Student: The target is a bacterial 5-hydroxyisourate hydrolase: MRNPILILLILFSTFIQAQEKYQLSSHILDISQGKPAPNVKIALSKQDKNQNWVLIDEKYTDNNGRIKDFLKEESNKNNNGVYKLTFYITPYFEKLKQKTFYPFIEVVFEIKDNQHYHIPITLSPYGYSTYRGN

The starting nanobody, numbered sequentially along its chain, is: QVQLVESGGGLVQAGGSLRLSCAASGSSVSNAEMGWYRQAPGKQRELVATIFLNGGTIYADSVKGRFTISRDNAKNTVYLQMNSLKPEDTAVYYCRHLDLLSEDPKFYWGQGTQVTVSS

Folding the sequences together gives this model.
């Protein structure tokens, strides 16, 4: 007879892993071109108790100009704190043969709850905007 | 589903003025970043002006001091007032809608309106 305890343990070990969730996303929309801005590096830093910036992640925007997976959510922790996104937009404009006076763009914000935060920019070589999106 | 209809283009002598209109349907102009672009024959489309959600504006250097973007929320319409027109302003002008509050922001374009500035 087959071992039913082993079969039950195998079935138990295939328990559905919870879908990973992320609390922070960003998006770059190039309004000079009227298109999303792909392959732009965005760095995420968190302020420590001495008010120094500690780098915690760096990612590149996808073909739709997005990063969806900053700040992994964990059930027994929160991500509360002061954060900075640094948008390294100069190499992007250099590939387009456009000049910009922005060496990079920094956006500082605070997370105070467990809600999702979406921090995009609309971008041109000579002006940008940012806001809390969805 | 957002639709944009530009109007107000035409033939004008250098030094003249035109006001372009962009009537929007399927979304509000008050909740969108709106812009005007132009494309001359054989050229790439270029940004002319943007009005941000907070009412702030930016302009291309070539039009600063001559063009003004504005919006009328009651009419769901965006305008481009073009003064002191020059032959190099000759182009098809396009309105652009960008709803930044959407989870999937997209650039929506009108069909364009021709502006021709004679010398």
């Amino acid at each position: 007879m087959r071992n039913p305890i082993l079969i039950l343990l195998i079935l138990f070990s295939t328990f559905i892993q919870a879908q990973e969730k992320y609390q922070l996303s960003s998006h770059i929309l190039d309004i000079s071109q009227g298109k999303p801005a792909p392959n732009v590096k965005i760095a995420l830093s968190k302020q420590d108790k001495n008010q120094n910036w500690v780098l915690i992640d760096e990612k590149y925007t996808d073909n739709n100009g997005r990063i969806k997976d900053f700040l992994k959510e964990e059930s027994n922790k929160n991500n509360n704190g002061v954060y900075k996104l640094t948008f390294y937009i100069t190499p992007y404009f250099e590939k387009l043969k456009q000049k910009t006076f922005y060496p990079f763009i920094e956006v500082v914000f605070e997370i105070k709850d467990n809600q999702h935060y979406h921090i995009p920019i609309t971008l041109s070589p000579y002006g940008y905007s940012t806001y809390r999106g969805n | 589903q957002v639709q944009l209809v530009e109007s107000g283009g035409g033939l004008v002598q250098a030094g003249g003025s035109l006001r372009l209109s962009c009537a929007a349907s399927g979304s509000s102009v008050s909740n969108a970043e709106m812009g005007w672009y132009r494309q001359a024959p054989g050229k790439q489309r270029e940004l002319v002006a943007t009005i941000f959600l907070n009412g702030g504006t930016i302009y291309a250097d070539s039009v600063k001091g001559r063009f003004t973007i504005s919006r009328d929320n009651a009419k769901n319409t965006v305008y481009l007032q073009m003064n002191s027109l020059k032959p190099e302003d000759t182009a098809v002008y396009y309105c652009r809608h960008l709803d930044l509050l959407s989870e999937d922001p997209k650039f929506y374009w009108g069909q364009g309106t021709q502006v021709t500035v004679s010398s």

Tutor: All the structures and effects on binding here are a model's predictions, plausible guesses rather than measurements.

Student: What happens with Arg96Val and Phe107Glu, both in the binder's CDR3?

Tutor: Arg96 only grazes the target's Ile31, while Phe107 rests against its Leu29, Ile31, Gly34 and Lys35. The pair brings a large predicted loss, and the model finds no convincing way to dock the binder. Putting a charge on that largely nonpolar patch is probably costly, though Val96 may share the blame.

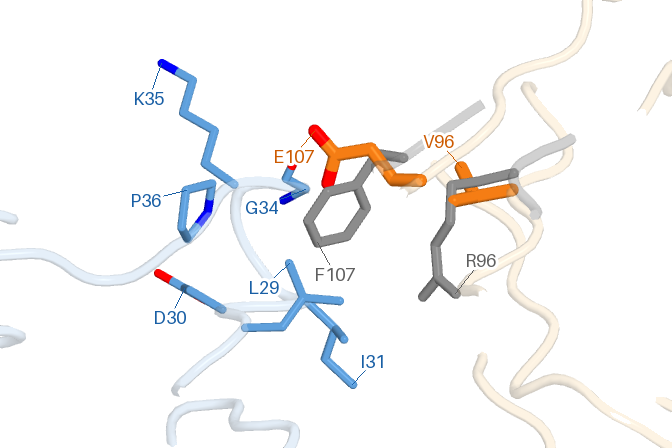
Phe107Glu and Arg96Val near target Leu29, Ile31, Gly34 and Lys35, with old side chains gray, new ones orange and target residues blue. The close-ups each come from a single predicted structure, whose polar contacts are dashed; the text counts only contacts that most of the models share.

Student: What about Phe52Pro with Asp104Glu?

Tutor: Phe52, in CDR2, lies against target Ile31 and Ser129, and Asp104, in CDR3, forms a salt bridge with target Arg66. Predicted affinity is lower. Pro52 hardly reaches Ser129, Glu104 has no lasting partner, and the binder's Glu33 loses its hydrogen bond to Ser129. Binder Ala60 and Asp61 now meet target Tyr126, apparently without making up the difference.

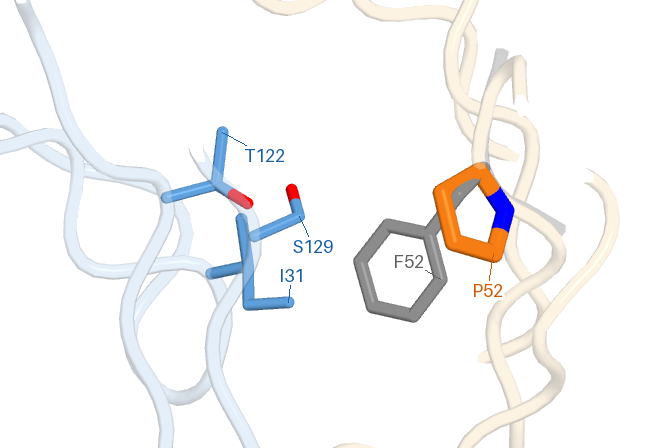
Phe52Pro beside target Ile31, Thr122 and Ser129.

Student: And Phe52Ser alone?

Tutor: This replaces the ring on target Ile31 and Ser129 with a small polar group, and is predicted to impair binding. Ser52 makes no consistent contact, and binder Glu33 again lets go of Ser129. In this setting, the ring may both cover Ile31 and steady that neighboring hydrogen bond.

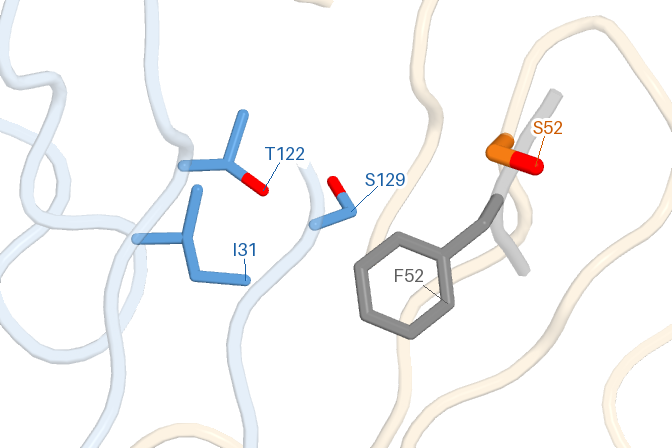
Phe52Ser with target Ile31, Thr122 and Ser129.

Student: How does Phe52Asn compare?

Tutor: The same ring contacts are at stake, and the result is another predicted loss. Asn52 does not settle against the target, and the bond from binder Glu33 to target Ser129 disappears here too. An amide seems no better a substitute than a hydroxyl.

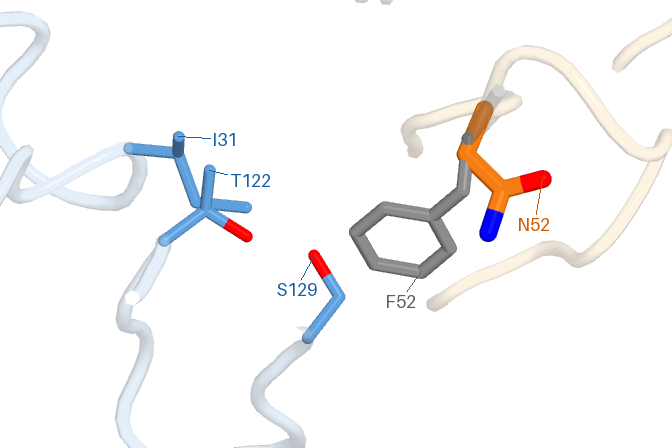
Phe52Asn near target Ile31, Thr122 and Ser129.

Student: What does Leu100Lys do?

Tutor: Leu100, in CDR3, sits against target Thr122 and Tyr131, and its backbone hydrogen-bonds to Tyr131. The mutation is predicted to be harmful. Lys100 keeps those contacts and adds hydrogen bonds to target Thr122 and Ser129, while binder Asp104 loses its salt bridge. The new bonds may not repay the cost of drawing a charged group out of water.

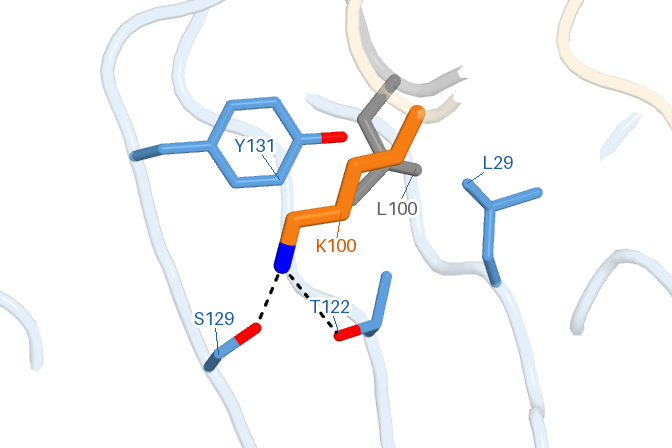
Leu100Lys among target Leu29, Thr122, Ser129 and Tyr131.

Student: And Thr50Asn, in CDR2?

Tutor: Thr50 touches target Ile31. Here there is a predicted gain, so this becomes the best design so far. Asn50 touches the same residue, and the contacts do not explain the improvement.

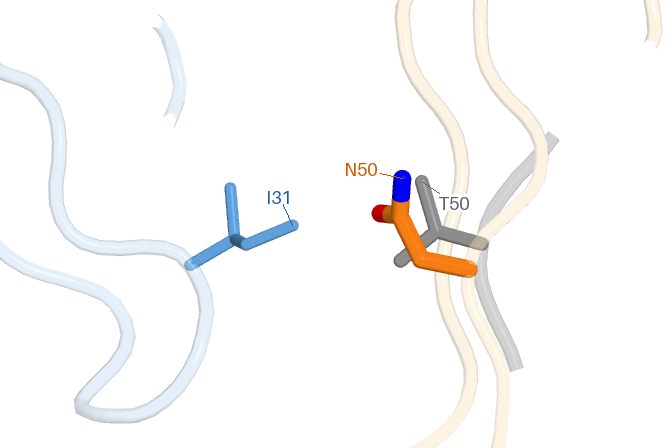
Thr50Asn next to target Ile31.

Student: With Asn50 in place, what about Asp104Met and Phe107Ser?

Tutor: Asp104 pairs with target Arg66, and Phe107 covers the patch around target Leu29 and Gly34. Predicted affinity is far lower, with no reliable binding arrangement. Methionine cannot form the salt bridge and serine is too small to cover the patch, so either could contribute.

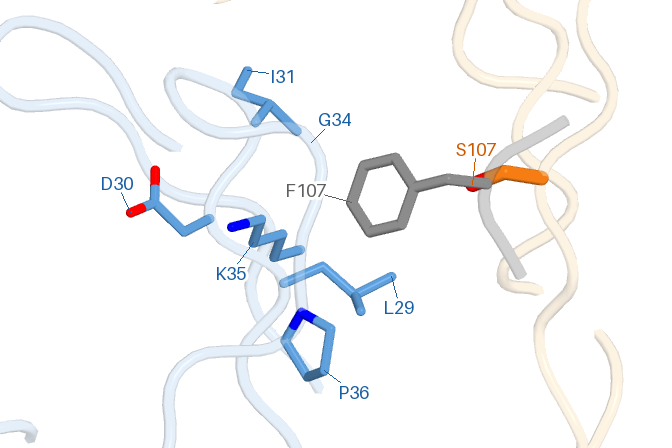
Phe107Ser by target Leu29, Ile31, Gly34, Lys35 and Pro36.

Student: What if Phe52Ser is combined with Leu100Val?

Tutor: In the best design so far, Phe52 contacts target Ile31, Tyr128 and Ser129, and Leu100 contacts target Tyr131. The combination is predicted to improve binding, and both mutations are carried forward. Ser52 only brushes the target, but Val100 meets Thr122 as well as Tyr131. The binder's Glu33 side chain and Leu53 backbone gain hydrogen bonds to Tyr131, although its Leu101 loses a bond to target Asn134 and its Phe107 leaves Ile31.

Student: Why would Ser52 behave differently now?

Tutor: Smaller side chains at both positions may let the binder close around target Tyr131. Asn50 is also present this time, and Val100 is not tried alone, so the credit cannot go to a single mutation.

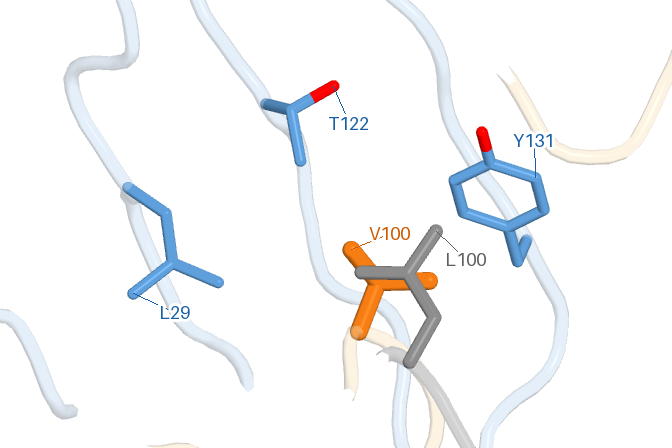
Leu100Val with target Leu29, Thr122 and Tyr131.

Student: How do Leu98Trp, Val100Asn and Glu103Pro fare together?

Tutor: All are in CDR3. Leu98 touches target Leu29, and Val100 touches Thr122 and Tyr131. Glu103 now hydrogen-bonds to target Ser25, His116 and, through its backbone, His27, and lies against His118. The predicted loss is large. Trp98 spreads over target His27, Ile28, Leu29 and Pro36, and Asn100 bonds to His27 and Tyr131, but Pro103 retains only the His118 contact. Binder Glu33 and Leu53 lose their bonds to Thr122 and Tyr131, respectively. A bulky ring and a rigid proline may push the loop out of position.

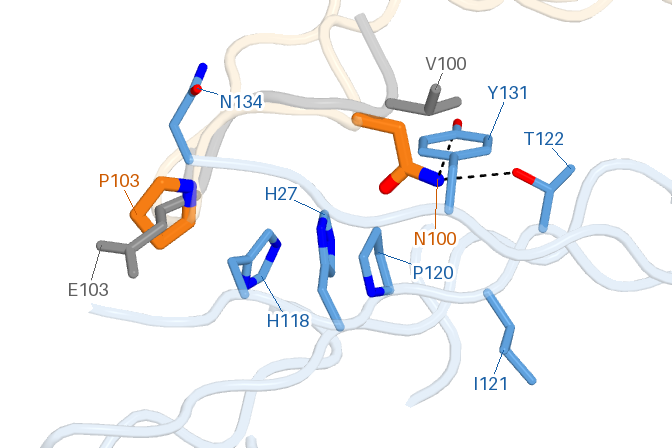
Glu103Pro and Val100Asn near target His27, His118, Pro120 and Tyr131.

Student: What about Ser52Leu, Leu53Ile and Pro105Asp?

Tutor: In CDR2, Ser52 skims target Ser129 and Tyr131, while Leu53 leans on Tyr131 and bonds to it through the backbone. Pro105, in CDR3, rests on target His27 and Leu29. This set is predicted to impair binding. Asp105 gains hydrogen bonds to target His27 and His118 and a salt bridge to Arg66. However, Leu52 adds no real contact, Ile53 lacks the backbone bond, and binder Ile58, Val100 and Leu101 each lose some packing. Those losses may outweigh whatever Asp105 offers.

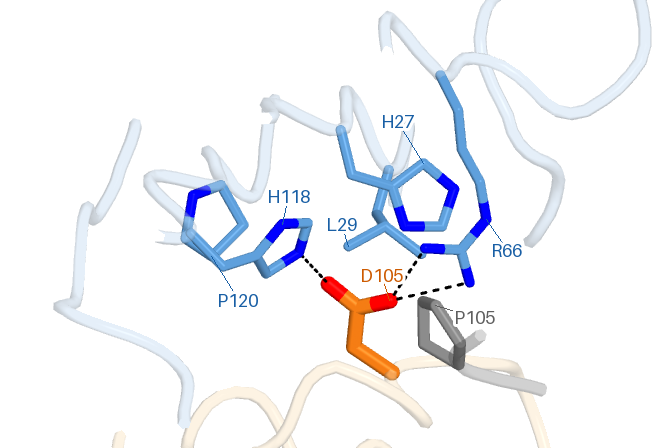
Pro105Asp among target His27, Leu29, Arg66 and His118.

Student: And Ser28Thr, Glu103Thr and Pro105Asn?

Tutor: Ser28, in CDR1, has no stable contact. Glu103 reaches target Ser25, His27, His116 and His118, and Pro105 sits on His27 and Leu29. Predicted affinity is higher, making this the best design so far. Thr28 stays clear of the target, while Asn105 keeps the proline's contacts and adds hydrogen bonds to His27 and His118. Thr103 touches His118, and the backbones of binder Thr103 and Asp104 bond to target Arg66. This network seems to outweigh losing Asp104's salt bridge and some packing by Val100 and Leu101.

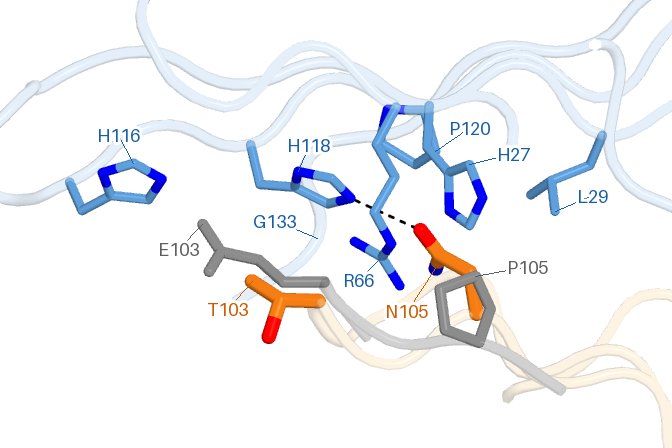
Glu103Thr and Pro105Asn near target His27, Arg66, His116 and His118.

Student: What happens on reverting just Asn105Pro?

Tutor: Asn105 bonds to target His27 and His118 and lies against Leu29. The reversal is predicted to be harmful. Pro105 still touches His27 and Leu29, but the histidine bonds go, as does binder Asp104's backbone bond to Arg66. The salt bridge and the packing by Val100 and Leu101 return without rescuing it. This isolates Asn105 as a contributor, probably because its amide suits the histidines.

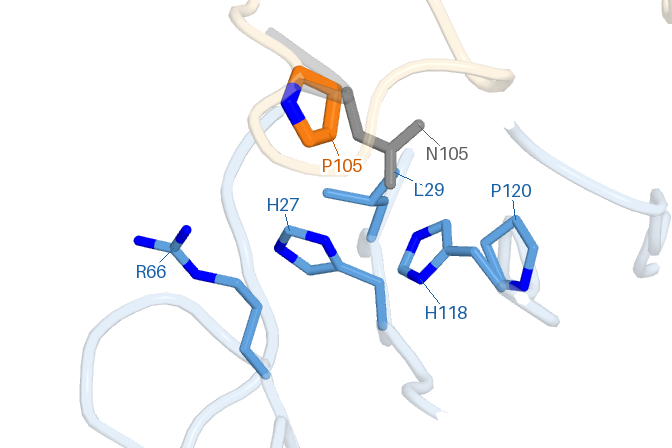
Asn105Pro beside target His27, Leu29, Arg66 and His118.

Student: And reverting Thr103Glu instead?

Tutor: Thr103 touches target His118 and bonds to Arg66 through its backbone. The change is predicted to be harmless but no real help, so Thr103 stays. Glu103 keeps both contacts and adds bonds to target His116 and Gly133. Perhaps these are too exposed to water to add much.

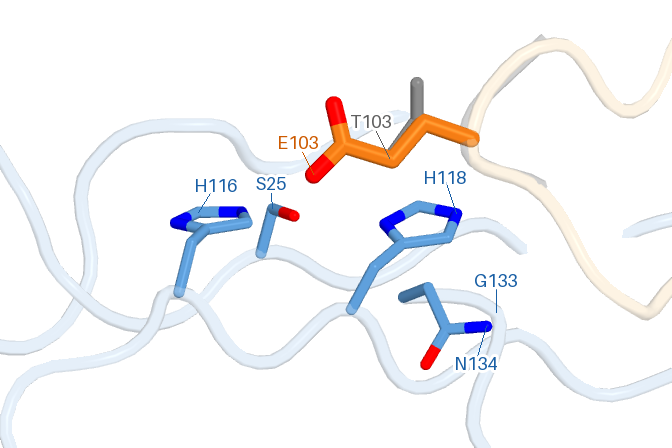
Thr103Glu with target His116, His118 and Gly133.

Student: What do Ser102Thr and Phe107Gln do?

Tutor: Ser102, in CDR3, lightly brushes target His118, Gly133 and Asn134, while Phe107 covers Leu29, Gly34, Lys35 and Pro36. Predicted affinity falls sharply. Thr102 behaves much like serine. Gln107 touches Leu29 and bonds to the Gly34 backbone, but leaves Lys35 and Pro36. Binder Glu33 loses its bond to Ser129, and both it and Leu101 lose packing against Tyr131. The missing ring is the likelier cause, though it is not isolated.

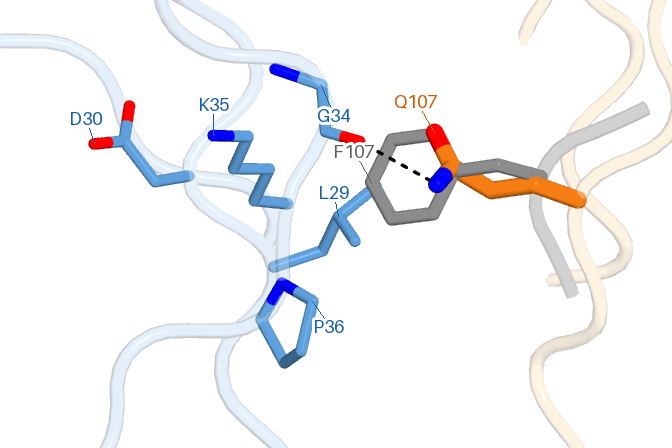
Phe107Gln near target Leu29, Gly34, Lys35 and Pro36.

Student: How about Asn105Leu with Phe107His?

Tutor: Asn105 holds target His27 and His118, and Phe107 spans the patch from Leu29 to Pro36. Together the mutations are predicted to be very harmful. Leu105 touches His27 and Leu29 without hydrogen bonds, and His107 scarcely reaches Gly34. Binder Trp109 also leaves Gly34, and Glu33 loses its Ser129 bond. A smaller, more polar ring seems a poor stand-in for phenylalanine, although losing the amide probably matters too.

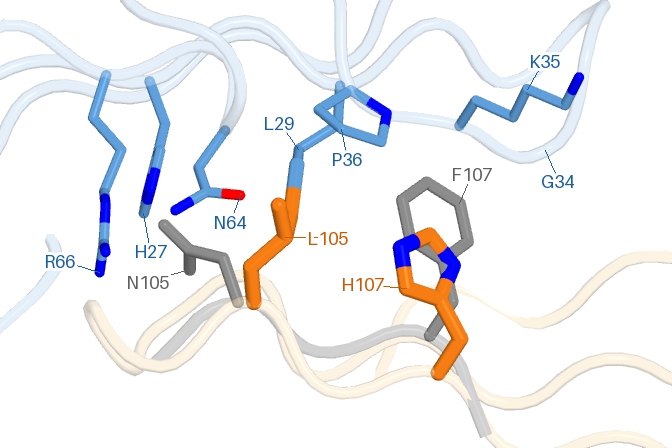
Asn105Leu and Phe107His by target His27, Leu29, Gly34 and Pro36.

Student: And Glu33Phe, in CDR1?

Tutor: Glu33 hydrogen-bonds to target Thr122, Ser129 and Tyr131. Replacing it gives a large predicted loss, and the model can no longer place the binder with confidence. A carboxylate suits that cluster of hydroxyls, whereas a phenyl ring cannot take over the bonds and may crowd the site.

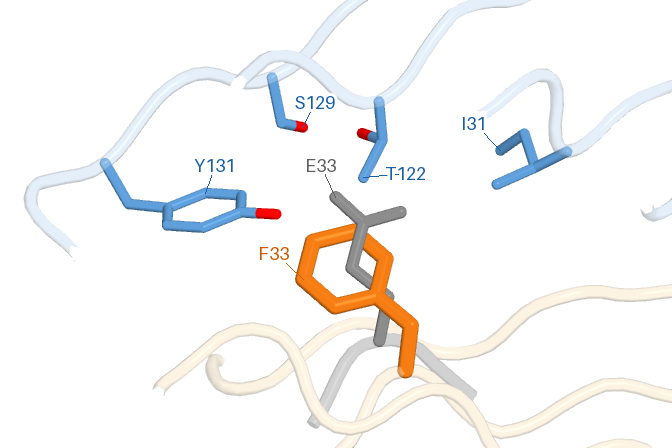
Glu33Phe facing target Thr122, Ser129 and Tyr131.

Student: Which design is best overall?

Tutor: The one carrying Ser28Thr, Thr50Asn, Phe52Ser, Leu100Val, Glu103Thr and Pro105Asn. Its predicted affinity is far higher than the starting design's, and its interface is modelled with confidence. Its sequence is: QVQLVESGGGLVQAGGSLRLSCAASGSTVSNAEMGWYRQAPGKQRELVANISLNGGTIYADSVKGRFTISRDNAKNTVYLQMNSLKPEDTAVYYCRHLDVLSTDNKFYWGQGTQVTVSS

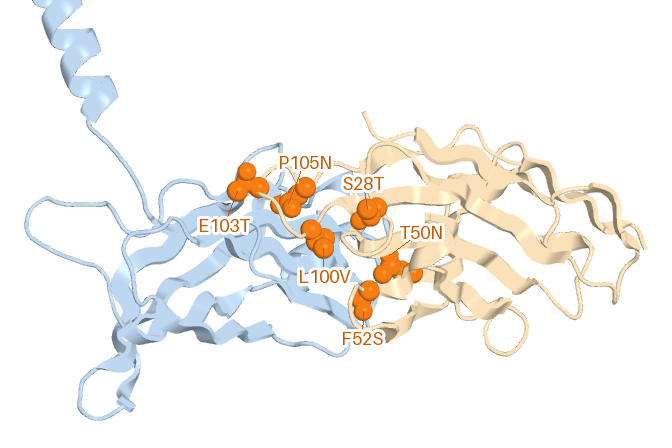
The final complex, with the target pale blue, the binder pale orange and the side chains that differ from the start as orange spheres.

Student: So what does this target want from a binder?

Tutor: The predictions favor polar partners for its hydroxyls and histidines: Glu33 against target Thr122, Ser129 and Tyr131, and Asn105 against target His27 and His118. They also favor Phe107 over target Leu29, Gly34, Lys35 and Pro36. Every design replacing that ring shows a large predicted loss, though always alongside another mutation.

Around target Tyr131, they favor nonpolar Leu53 and Val100, with a small Ser52 in that combination. Asn50 is preferred to threonine beside target Ile31, for unclear reasons. Position 103 accepts threonine or glutamate, both reaching target Arg66 through the backbone.

The predictions argue against phenylalanine at binder position 33, polar or charged replacements at 107, lysine at 100, proline at 105 and shrinking Phe52 alone in the starting design. They also give little reason to chase extra hydrogen bonds or salt bridges when existing contacts are lost in exchange.